# Mutating a minibinder against a HAD hydrolase

The target is HAD hydrolase, family IA, variant 3, from Pseudoramibacter alactolyticus.

Target sequence: MCTKRRFGRIFSPYYEALGHLPLKPGAAEILSFLKQRNVKIALATSTRAALAQRELADAGIDGYFDIVVGGDMIARSKPAPDIFLSAAKAVQLPPSGCYIIEDSYNGIRAAASANARPIMVPDQVAPDGEMENLAEQILPNLFETRAYLEKQI

Starting binder: SSDYDMEDYLLGPDEGAFIVKNGDHIIDVFWDLKQDGDDKWLEFMFLDGYDPDNRYVLEIDWDDELEAMSADELEAFMKKEIVAVIDEFFPDFN

Here is the predicted structure of the unmutated complex.
């Protein structure tokens, strides 16, 4: 069975009502790295799965993602672990072997509740003691996150 | 049989997860109600966090007894089956 580090790119919960998923610096580089290493990649998003898939296709990055889990596919939002459990189930990997990259407190809480390996990449809110306790790593950007994952794989 | 620390999540109308823990050792059990033509069955996939290459699959035919169960009865049935599988096939979990 594949080991089984997975990266769930979680776009910031803030994005325009018209639903273009924001790309953060380093996103293309980390997705390319993970694809090269044959790592399963999931998107876990609060928006509807069909809209998210269209937005990934419009951005030209849909080919990186093995699965998209939208908010319409789950019963409970973050901080409940449902979205991450659904993603892990879809790729048939234990959550404990999956990395989850998040910028929000509720996202890190959800990842920890799923017993996954949370990496916090703060955007607008500085991490606190809870985040330091729950996150396996807190890293400043996706370039540093890729560098970290290169050492773990 | 043992009483395991077990959390359960309904991930959709016909699918879910159980997270079974003993310390740092986690077995994730994903289930689906599957159907192919007239055949209907519960399928459980056991994923061992300590040995990801060791997957165990249990399939249970969906019969009139299961169909008649309430949601609470079905949950209890599934938990009992999960414990039995872990006790028999994951002895290092204890």
């Amino acid at each position: 069975m594949c080991t089984k580090r997975r990266f769930g790119r979680i776009f910031s919960p803030y994005y325009e009502a018209l639903g273009h998923l924001p790309l953060k610096p380093g996103a293309a580089e980390i997705l390319s790295f993970l694809k090269q290493r044959n790592v399963k990649i999931a998107l876990a998003t609060s928006t509807r799965a069909a809209l998210a898939q269209r937005e990934l296709a419009d951005a030209g990055i849909d080919g990186y993602f093995d699965i998209v889990v939208g908010g319409d596919m789950i019963a409970r939002s973050k901080p409940a672990p449902d979205i991450f459990l659904s993603a892990a189930k879809a790729v048939q990997l234990p959550p404990s072997g999956c990395y989850i990259i998040e910028d929000s407190y509720n996202g890190i809480r959800a990842a920890a509740s799923a017993n996954a390996r949370p990496i916090m990449v703060p955007d607008q809110v500085a991490p606190d003691g809870e985040m330091e306790n729950l996150a396996e790593q807190i890293l400043p950007n996706l370039f540093e996150t890729r560098a970290y994952l290169e050492k773990q794989i | 049989s043992s009483d395991y620390d077990m959390e359960d999540y309904l991930l959709g109308p016909d699918e879910g997860a159980f997270i079974v823990k003993n310390g740092d050792h986690i077995i994730d059990v994903f289930w689906d109600l599957k159907q192919d033509g007239d055949d209907k069955w519960l399928e459980f996939m056991f994923l061992d966090g300590y040995d990801p290459d060791n997957r165990y699959v249990l399939e249970i035919d969906w019969d009139d007894e299961l169909e008649a169960m309430s949601a609470d009865e079905l949950e209890a049935f599934m938990k009992k089956e999960i414990v039995a599988v872990i006790d028999e096939f994951f002895p290092d979990f204890n």

Every structure and binding outcome described here is computed rather than measured.

## Design 1

What happens on mutating methionine 45 to leucine in the binder's fourth strand?

Result: The modelled interface improves, and this design replaces the start as the incumbent, the best so far. Leu45 rests against target Gln92 as methionine did, and binder Leu47 now reaches Gln92 too. The shorter, less flexible leucine may let the strand settle more snugly.

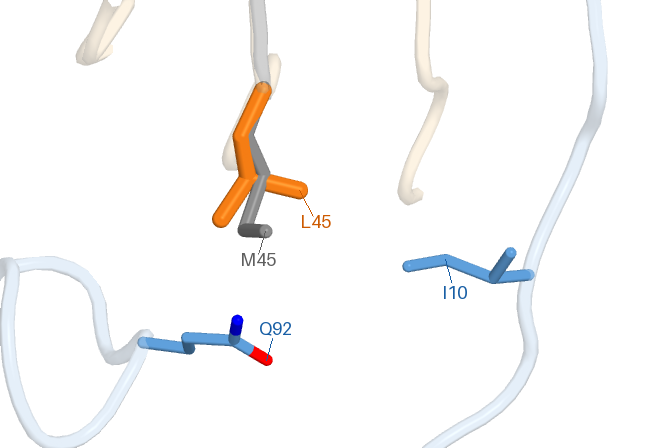
Methionine 45 to leucine near target Ile10 and Gln92, with the old side chain gray, the new one orange and target residues blue. Dashes in these pictures mark polar contacts in a single prediction; the description keeps to bonds found in a majority of the models.

## Design 2

How does the binder fare with leucine 47 to phenylalanine in strand 4 and aspartate 53 to proline in a loop?

Result: It scores below the incumbent. Phe47 covers the same target residues as leucine: Gln92, Leu93 and Pro94. Pro53 meets target Pro94, and binder Ile19 and Asp28 add contacts, but binder Arg55 loses its hydrogen bond to the target's Gln92 backbone. That loss may outweigh the gains.

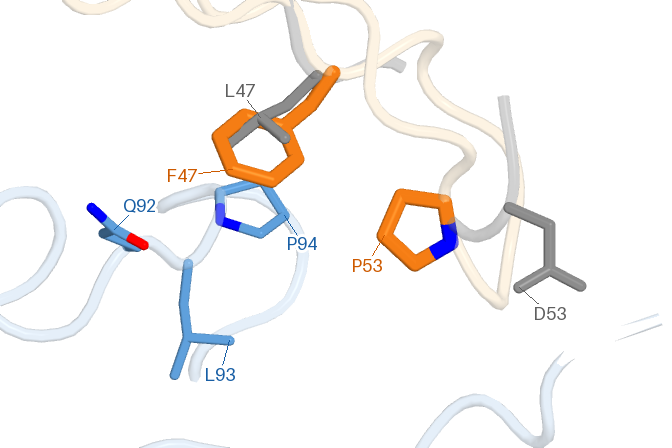
Leucine 47 to phenylalanine and aspartate 53 to proline, with target Gln92, Leu93 and Pro94.

## Design 3

What about valine 57 to isoleucine in the binder's fifth strand, with phenylalanine 89 to glutamine in its second helix?

Result: The pair comes out far ahead in the prediction, and both mutations are kept. Val57 had a backbone hydrogen bond with target Gly8 and touched target Ile10, while binder Phe89 lay against target Phe7. Now the pose shifts, and neither new residue holds a steady contact. Releasing the target's N-terminal segment may allow a better fit elsewhere, though neither mutation can be credited alone.

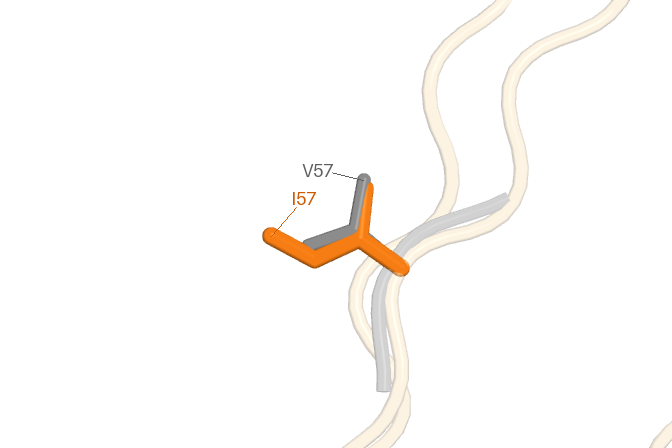
Valine 57 to isoleucine, with no target residue near enough to be drawn.

## Design 4

What follows from tyrosine 9 to phenylalanine in the binder's first strand and phenylalanine 30 to leucine in its third?

Result: The modelled interface deteriorates sharply. Phe9 retains tyrosine's contacts with target Pro81 and Leu85, but Leu30 keeps only target Lys89, giving up Ala88 and Pro95. Binder Ile19 trades target Leu85 for Ala114 and Asn115, and binder Leu47 leaves target Gln92. Leucine may be too small for this site, although the missing tyrosine hydroxyl could also matter.

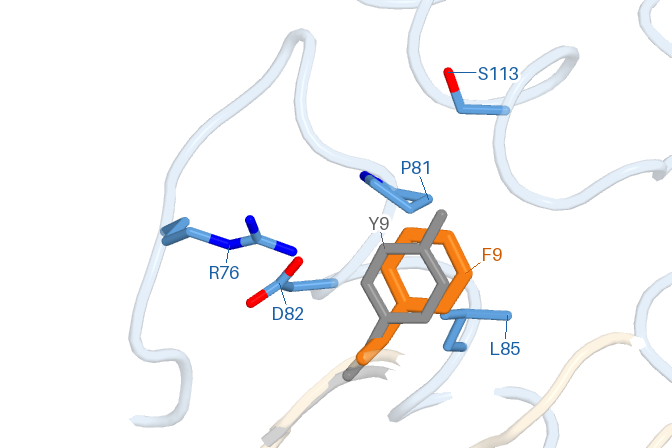
Tyrosine 9 to phenylalanine, with target Arg76, Pro81, Asp82 and Leu85.

## Design 5

How do aspartate 28 to phenylalanine in strand 3 and tyrosine 50 to leucine in a loop affect the binder?

Result: Together they are expected to help, and this becomes the incumbent. Asp28 touched only target Pro95, whereas Phe28 spreads across Pro94, Pro95, Ser96 and Asn115. Aromatic rings often stack well against prolines, which may apply here. Binder Glu15 also settles against target Lys89. Position 50 has no lasting target contact before or after.

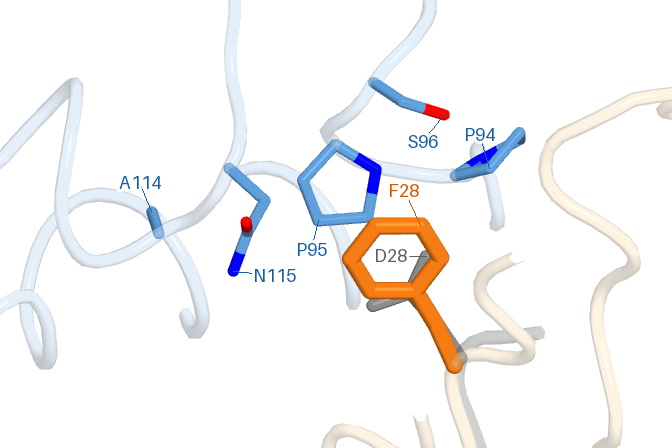
Aspartate 28 to phenylalanine, with target Pro94, Pro95, Ser96 and Asn115.

## Design 6

What if the binder's leucine 47 to phenylalanine is paired with aspartate 51 to glutamate in a loop?

Result: This design falls behind in the prediction. Phe47 again matches leucine's contacts with target Gln92, Leu93 and Pro94, and neither acid at position 51 steadily engages the target. The contacts do not explain the decline.

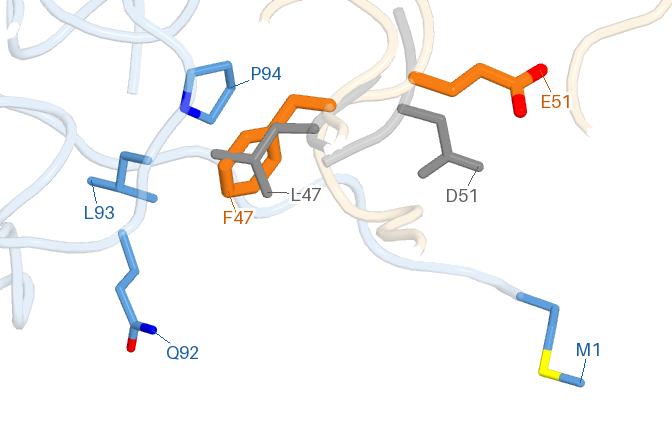
Leucine 47 to phenylalanine and aspartate 51 to glutamate, with target Gln92, Leu93 and Pro94.

## Design 7

Where do leucine 11 to alanine in strand 1 and glutamate 15 to asparagine in strand 2 leave the binder?

Result: It scores far below the incumbent. Ala11 loses leucine's hold on target Asp82 and Leu85, and neutral Asn15 only grazes target Lys89, with which glutamate formed a salt bridge. The binder shifts, and its Phe30 leaves target Ala88. Lost nonpolar contact and lost charge pairing could both contribute.

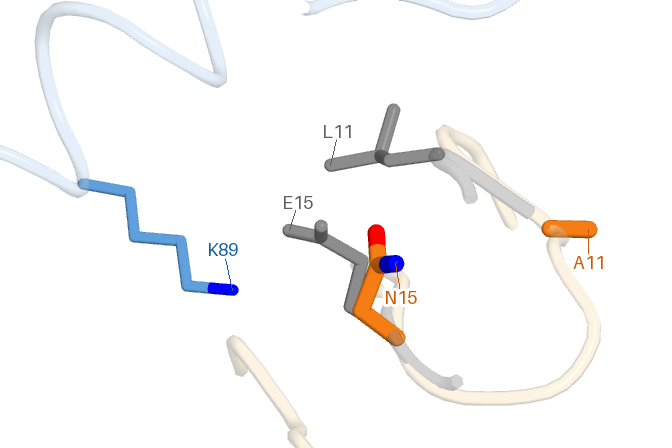
Leucine 11 to alanine and glutamate 15 to asparagine, with target Lys89.

## Design 8

What does glycine 49 to leucine do in a binder loop?

Result: It is expected to hurt considerably. Glycine only skimmed target Pro94 and Ser96, while leucine presses against both, plus target Phe7 and Gly97. However, binder Pro52 loses contact with Pro94. The loop may need glycine's small size or backbone freedom to sit properly.

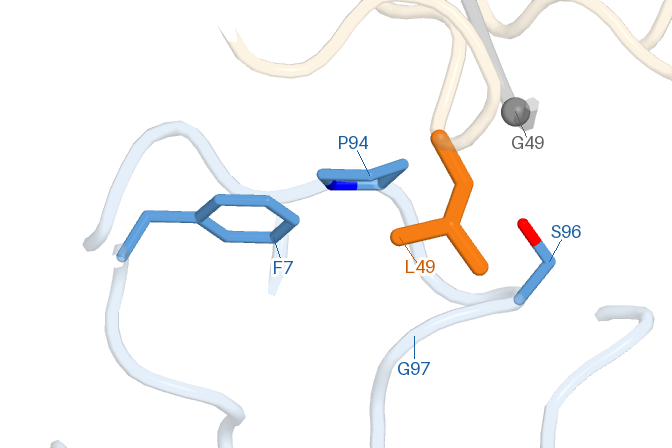
Glycine 49 to leucine, with target Phe7, Pro94, Ser96 and Gly97.

## Design 9

How does the binder respond to tyrosine 9 to aspartate in strand 1 and aspartate 53 to phenylalanine in a loop?

Result: The prediction puts it far behind. Asp9 gains a salt bridge with target Arg76 and still touches Leu85, but it loses target Pro81 and sits near the negative charge of Asp82. Repulsion and the missing ring plausibly cost more than the bridge returns. Position 53 makes no steady contact either way, though an indirect effect is possible.

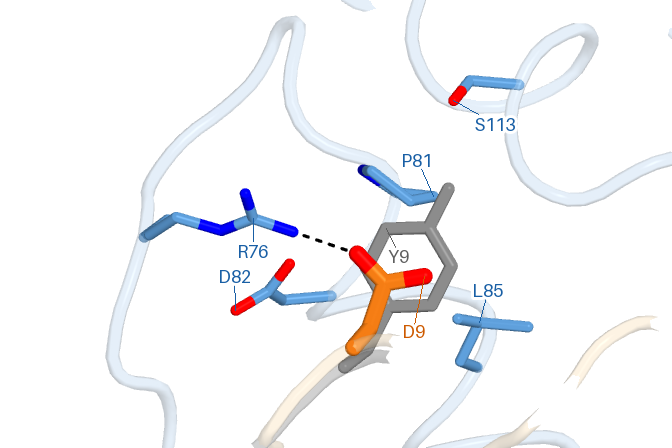
Tyrosine 9 to aspartate, with target Arg76, Pro81, Asp82 and Leu85.

## Design 10

What comes of phenylalanine 30 to valine and aspartate 48 to methionine, in the binder's third and fourth strands?

Result: The modelled interface deteriorates greatly. Val30 keeps target Lys89 but loses Ala88 and Pro95, and Met48 lacks aspartate's faint contact with target Pro94. The pose changes: binder Phe28 slides from target Ser96 and Asn115 to Leu85 and Ala88, and binder Pro52 leaves Pro94. As in design 4, this suggests that a ring at position 30 helps seat the sheet.

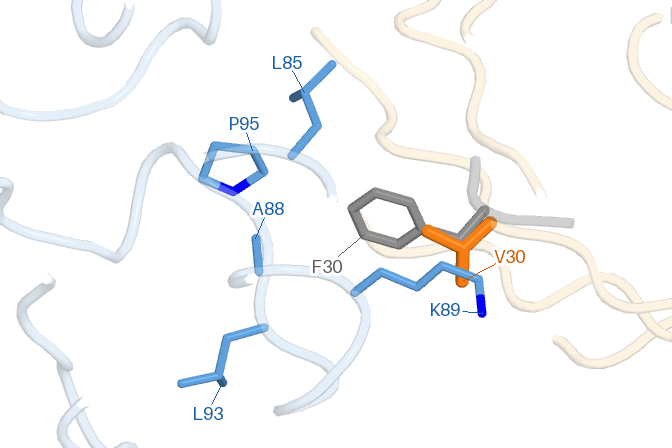
Phenylalanine 30 to valine, with target Ala88, Lys89 and Pro95.

## Design 11

What if the binder's leucine 47 to phenylalanine comes with arginine 55 to glutamate in strand 5?

Result: The combination scores below the incumbent. Phe47 reaches nothing new, Glu55 loses arginine's hydrogen bond to the target's Gln92 backbone, and binder Pro52 parts from target Pro94. A glutamate side chain cannot donate that bond, which may explain some of the drop.

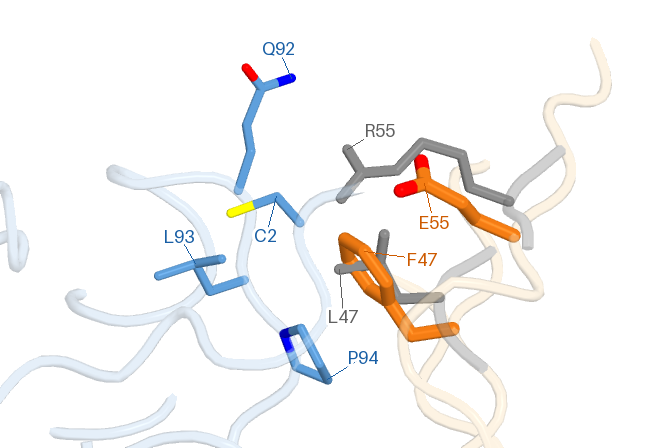
Leucine 47 to phenylalanine and arginine 55 to glutamate, with target Gln92, Leu93 and Pro94.

## Design 12

What is the effect of returning the binder's phenylalanine 28 to aspartate?

Result: The reversal is expected to hurt. Asp28 keeps target Pro95 but gives up Pro94, Ser96 and Asn115. Because binder Leu50 stays in place, this isolates a predicted benefit of Phe28, probably from its broader coverage of the target's loops.

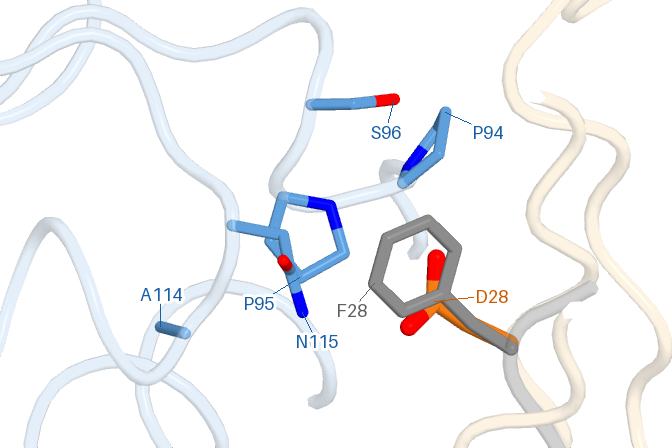
Phenylalanine 28 to aspartate, with target Pro94, Pro95, Ser96 and Asn115.

## Design 13

How do glutamate 15 to leucine and tryptophan 31 to phenylalanine play out in the binder's second and third strands?

Result: They come out far behind in the prediction. Leu15 still lies against target Lys89 but cannot form a salt bridge. Phe31 loses tryptophan's marginal contact with that lysine, and binder Phe30 leaves target Ala88. Nonpolar contact alone seems a poor substitute for the charge at position 15, though Phe31 may share the blame.

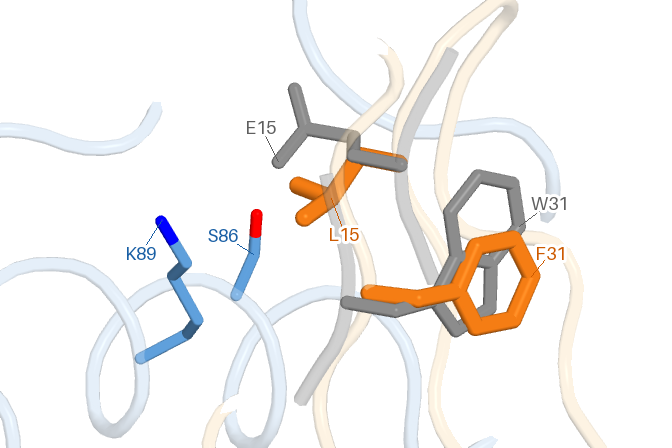
Glutamate 15 to leucine and tryptophan 31 to phenylalanine, with target Ser86 and Lys89.

## Design 14

What about glutamate 15 to lysine and arginine 55 to lysine, in binder strands 2 and 5?

Result: The design scores far below the incumbent. Lys55 preserves the hydrogen bond to the target's Gln92 backbone. Lys15 abandons target Lys89 and merely brushes Met73, while binder Phe30 loses target Ala88. Replacing a salt bridge with like charges is the likelier cause.

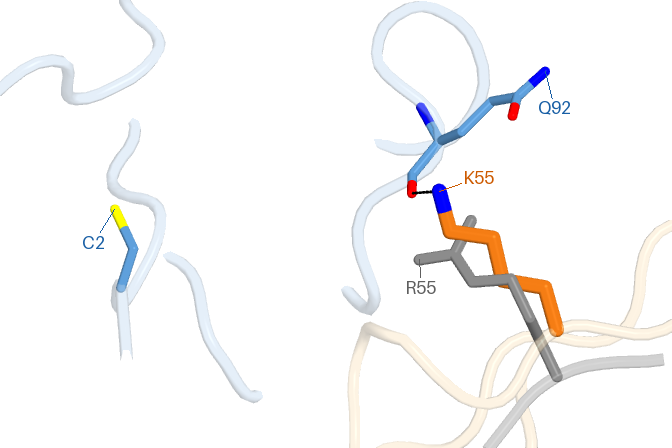
Arginine 55 to lysine, with target Cys2 and Gln92.

## Design 15

What happens with proline 52 to methionine in a binder loop?

Result: The prediction is essentially level, so the incumbent stays. Methionine leans on target Pro94 just as proline did, suggesting that either nonpolar side chain can supply this contact.

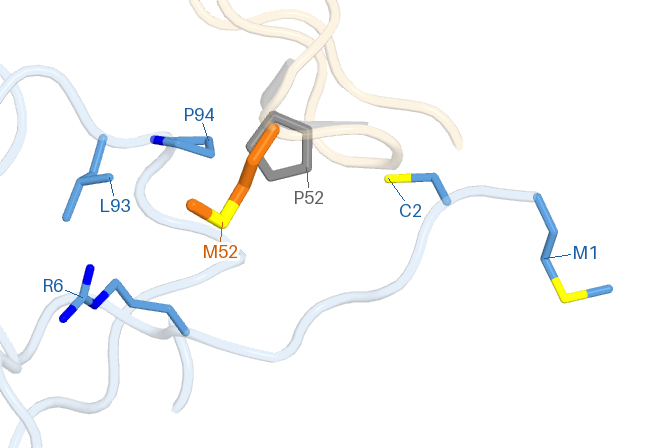
Proline 52 to methionine, with target Arg6, Leu93 and Pro94.

## Design 16

How does the binder do with leucine 10 to phenylalanine in strand 1 and leucine 45 to tyrosine in strand 4?

Result: The modelled interface deteriorates. Position 10 still only skirts target Ala75 and Asp82, and Tyr45 meets target Gln92 as leucine did. Binder Glu15 no longer nestles against target Lys89. The larger rings gain no partners, and the contacts leave unclear which mutation is responsible.

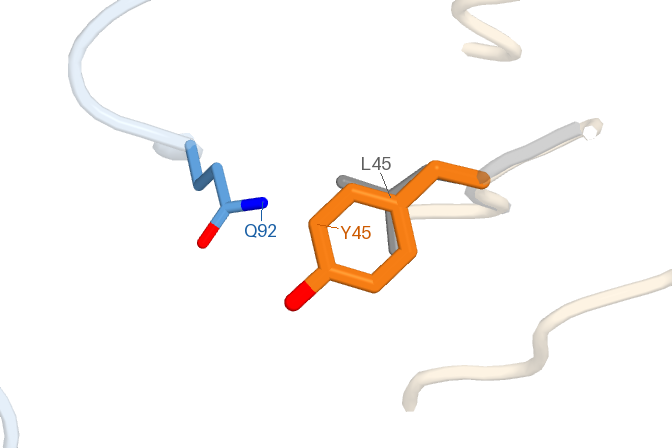
Leucine 45 to tyrosine, with target Gln92.

## Design 17

What follows from tyrosine 9 to glutamate and phenylalanine 28 to glutamate, in binder strands 1 and 3?

Result: The pair is expected to hurt badly, and the binder cannot be placed reliably enough to read new contacts. Tyr9 had covered target Pro81 and Leu85, and Phe28 the target patch around Pro95. Swapping both rings for charges plausibly removes two nonpolar anchors at once.

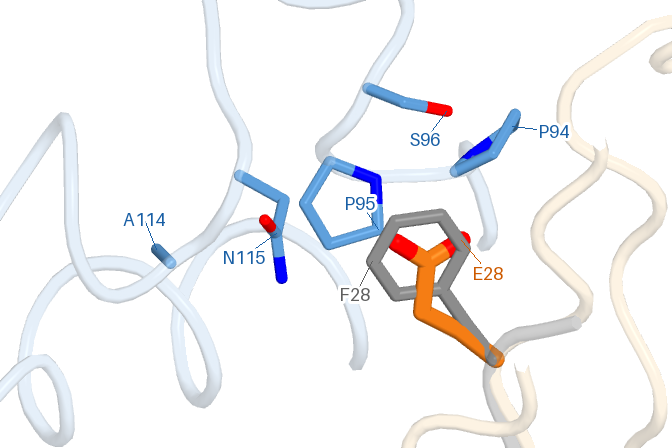
Phenylalanine 28 to glutamate, with target Pro94, Pro95, Ser96 and Asn115.

## Which design is best overall?

Design 5 scores far above the start, with a confidently predicted interface. It carries methionine 45 to leucine, valine 57 to isoleucine, phenylalanine 89 to glutamine, aspartate 28 to phenylalanine and tyrosine 50 to leucine.

Final binder: SSDYDMEDYLLGPDEGAFIVKNGDHIIFVFWDLKQDGDDKWLEFLFLDGLDPDNRYILEIDWDDELEAMSADELEAFMKKEIVAVIDEQFPDFN

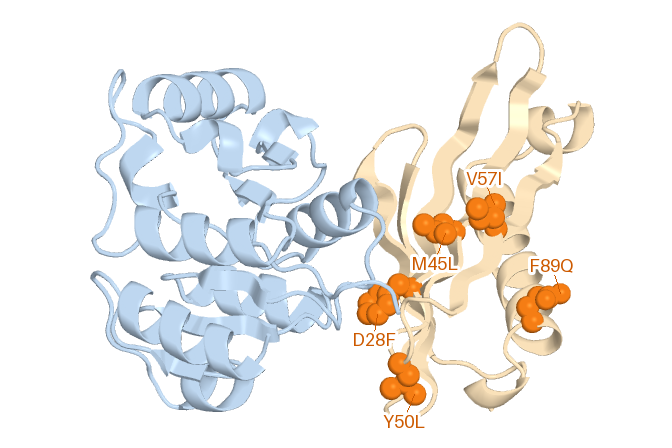
The final complex, with the target pale blue, the binder pale orange and side chains that differ from the start as orange spheres.

## What does this target want from a binder?

The predictions favor a sheet that presents aromatic rings to the target's prolines: Tyr9 over target Pro81 and Leu85, Phe28 over Pro94 and Pro95, and Phe30 over Ala88, Lys89 and Pro95. Leucines suit the neighboring sites, with binder Leu11 against target Asp82 and Leu85, and binder Leu45 and Leu47 around target Gln92. Binder Ile19, Ile26 and Pro52 add further nonpolar contact, with methionine tolerated at 52.

The favored polar arrangement has acids at binder positions 15 and 32 facing target Lys89, and hydrogen bond donors at 55 and 21 for the target's Gln92 backbone and Asn115, respectively. Binder positions 19, 21, 26 and 32 are never varied, so their preferences remain open.

The predictions argue against acids at binder positions 9, 28 or 55, a smaller side chain at 11 or 30, loss of the negative charge at 15, rings at 45 or 47, and bulk in place of Gly49. Support is firmest for Phe28, Leu45 and Gly49, each tested alone; the other preferences are inferred from paired mutations. Extra contacts do not by themselves improve predicted binding, particularly when they displace existing ones.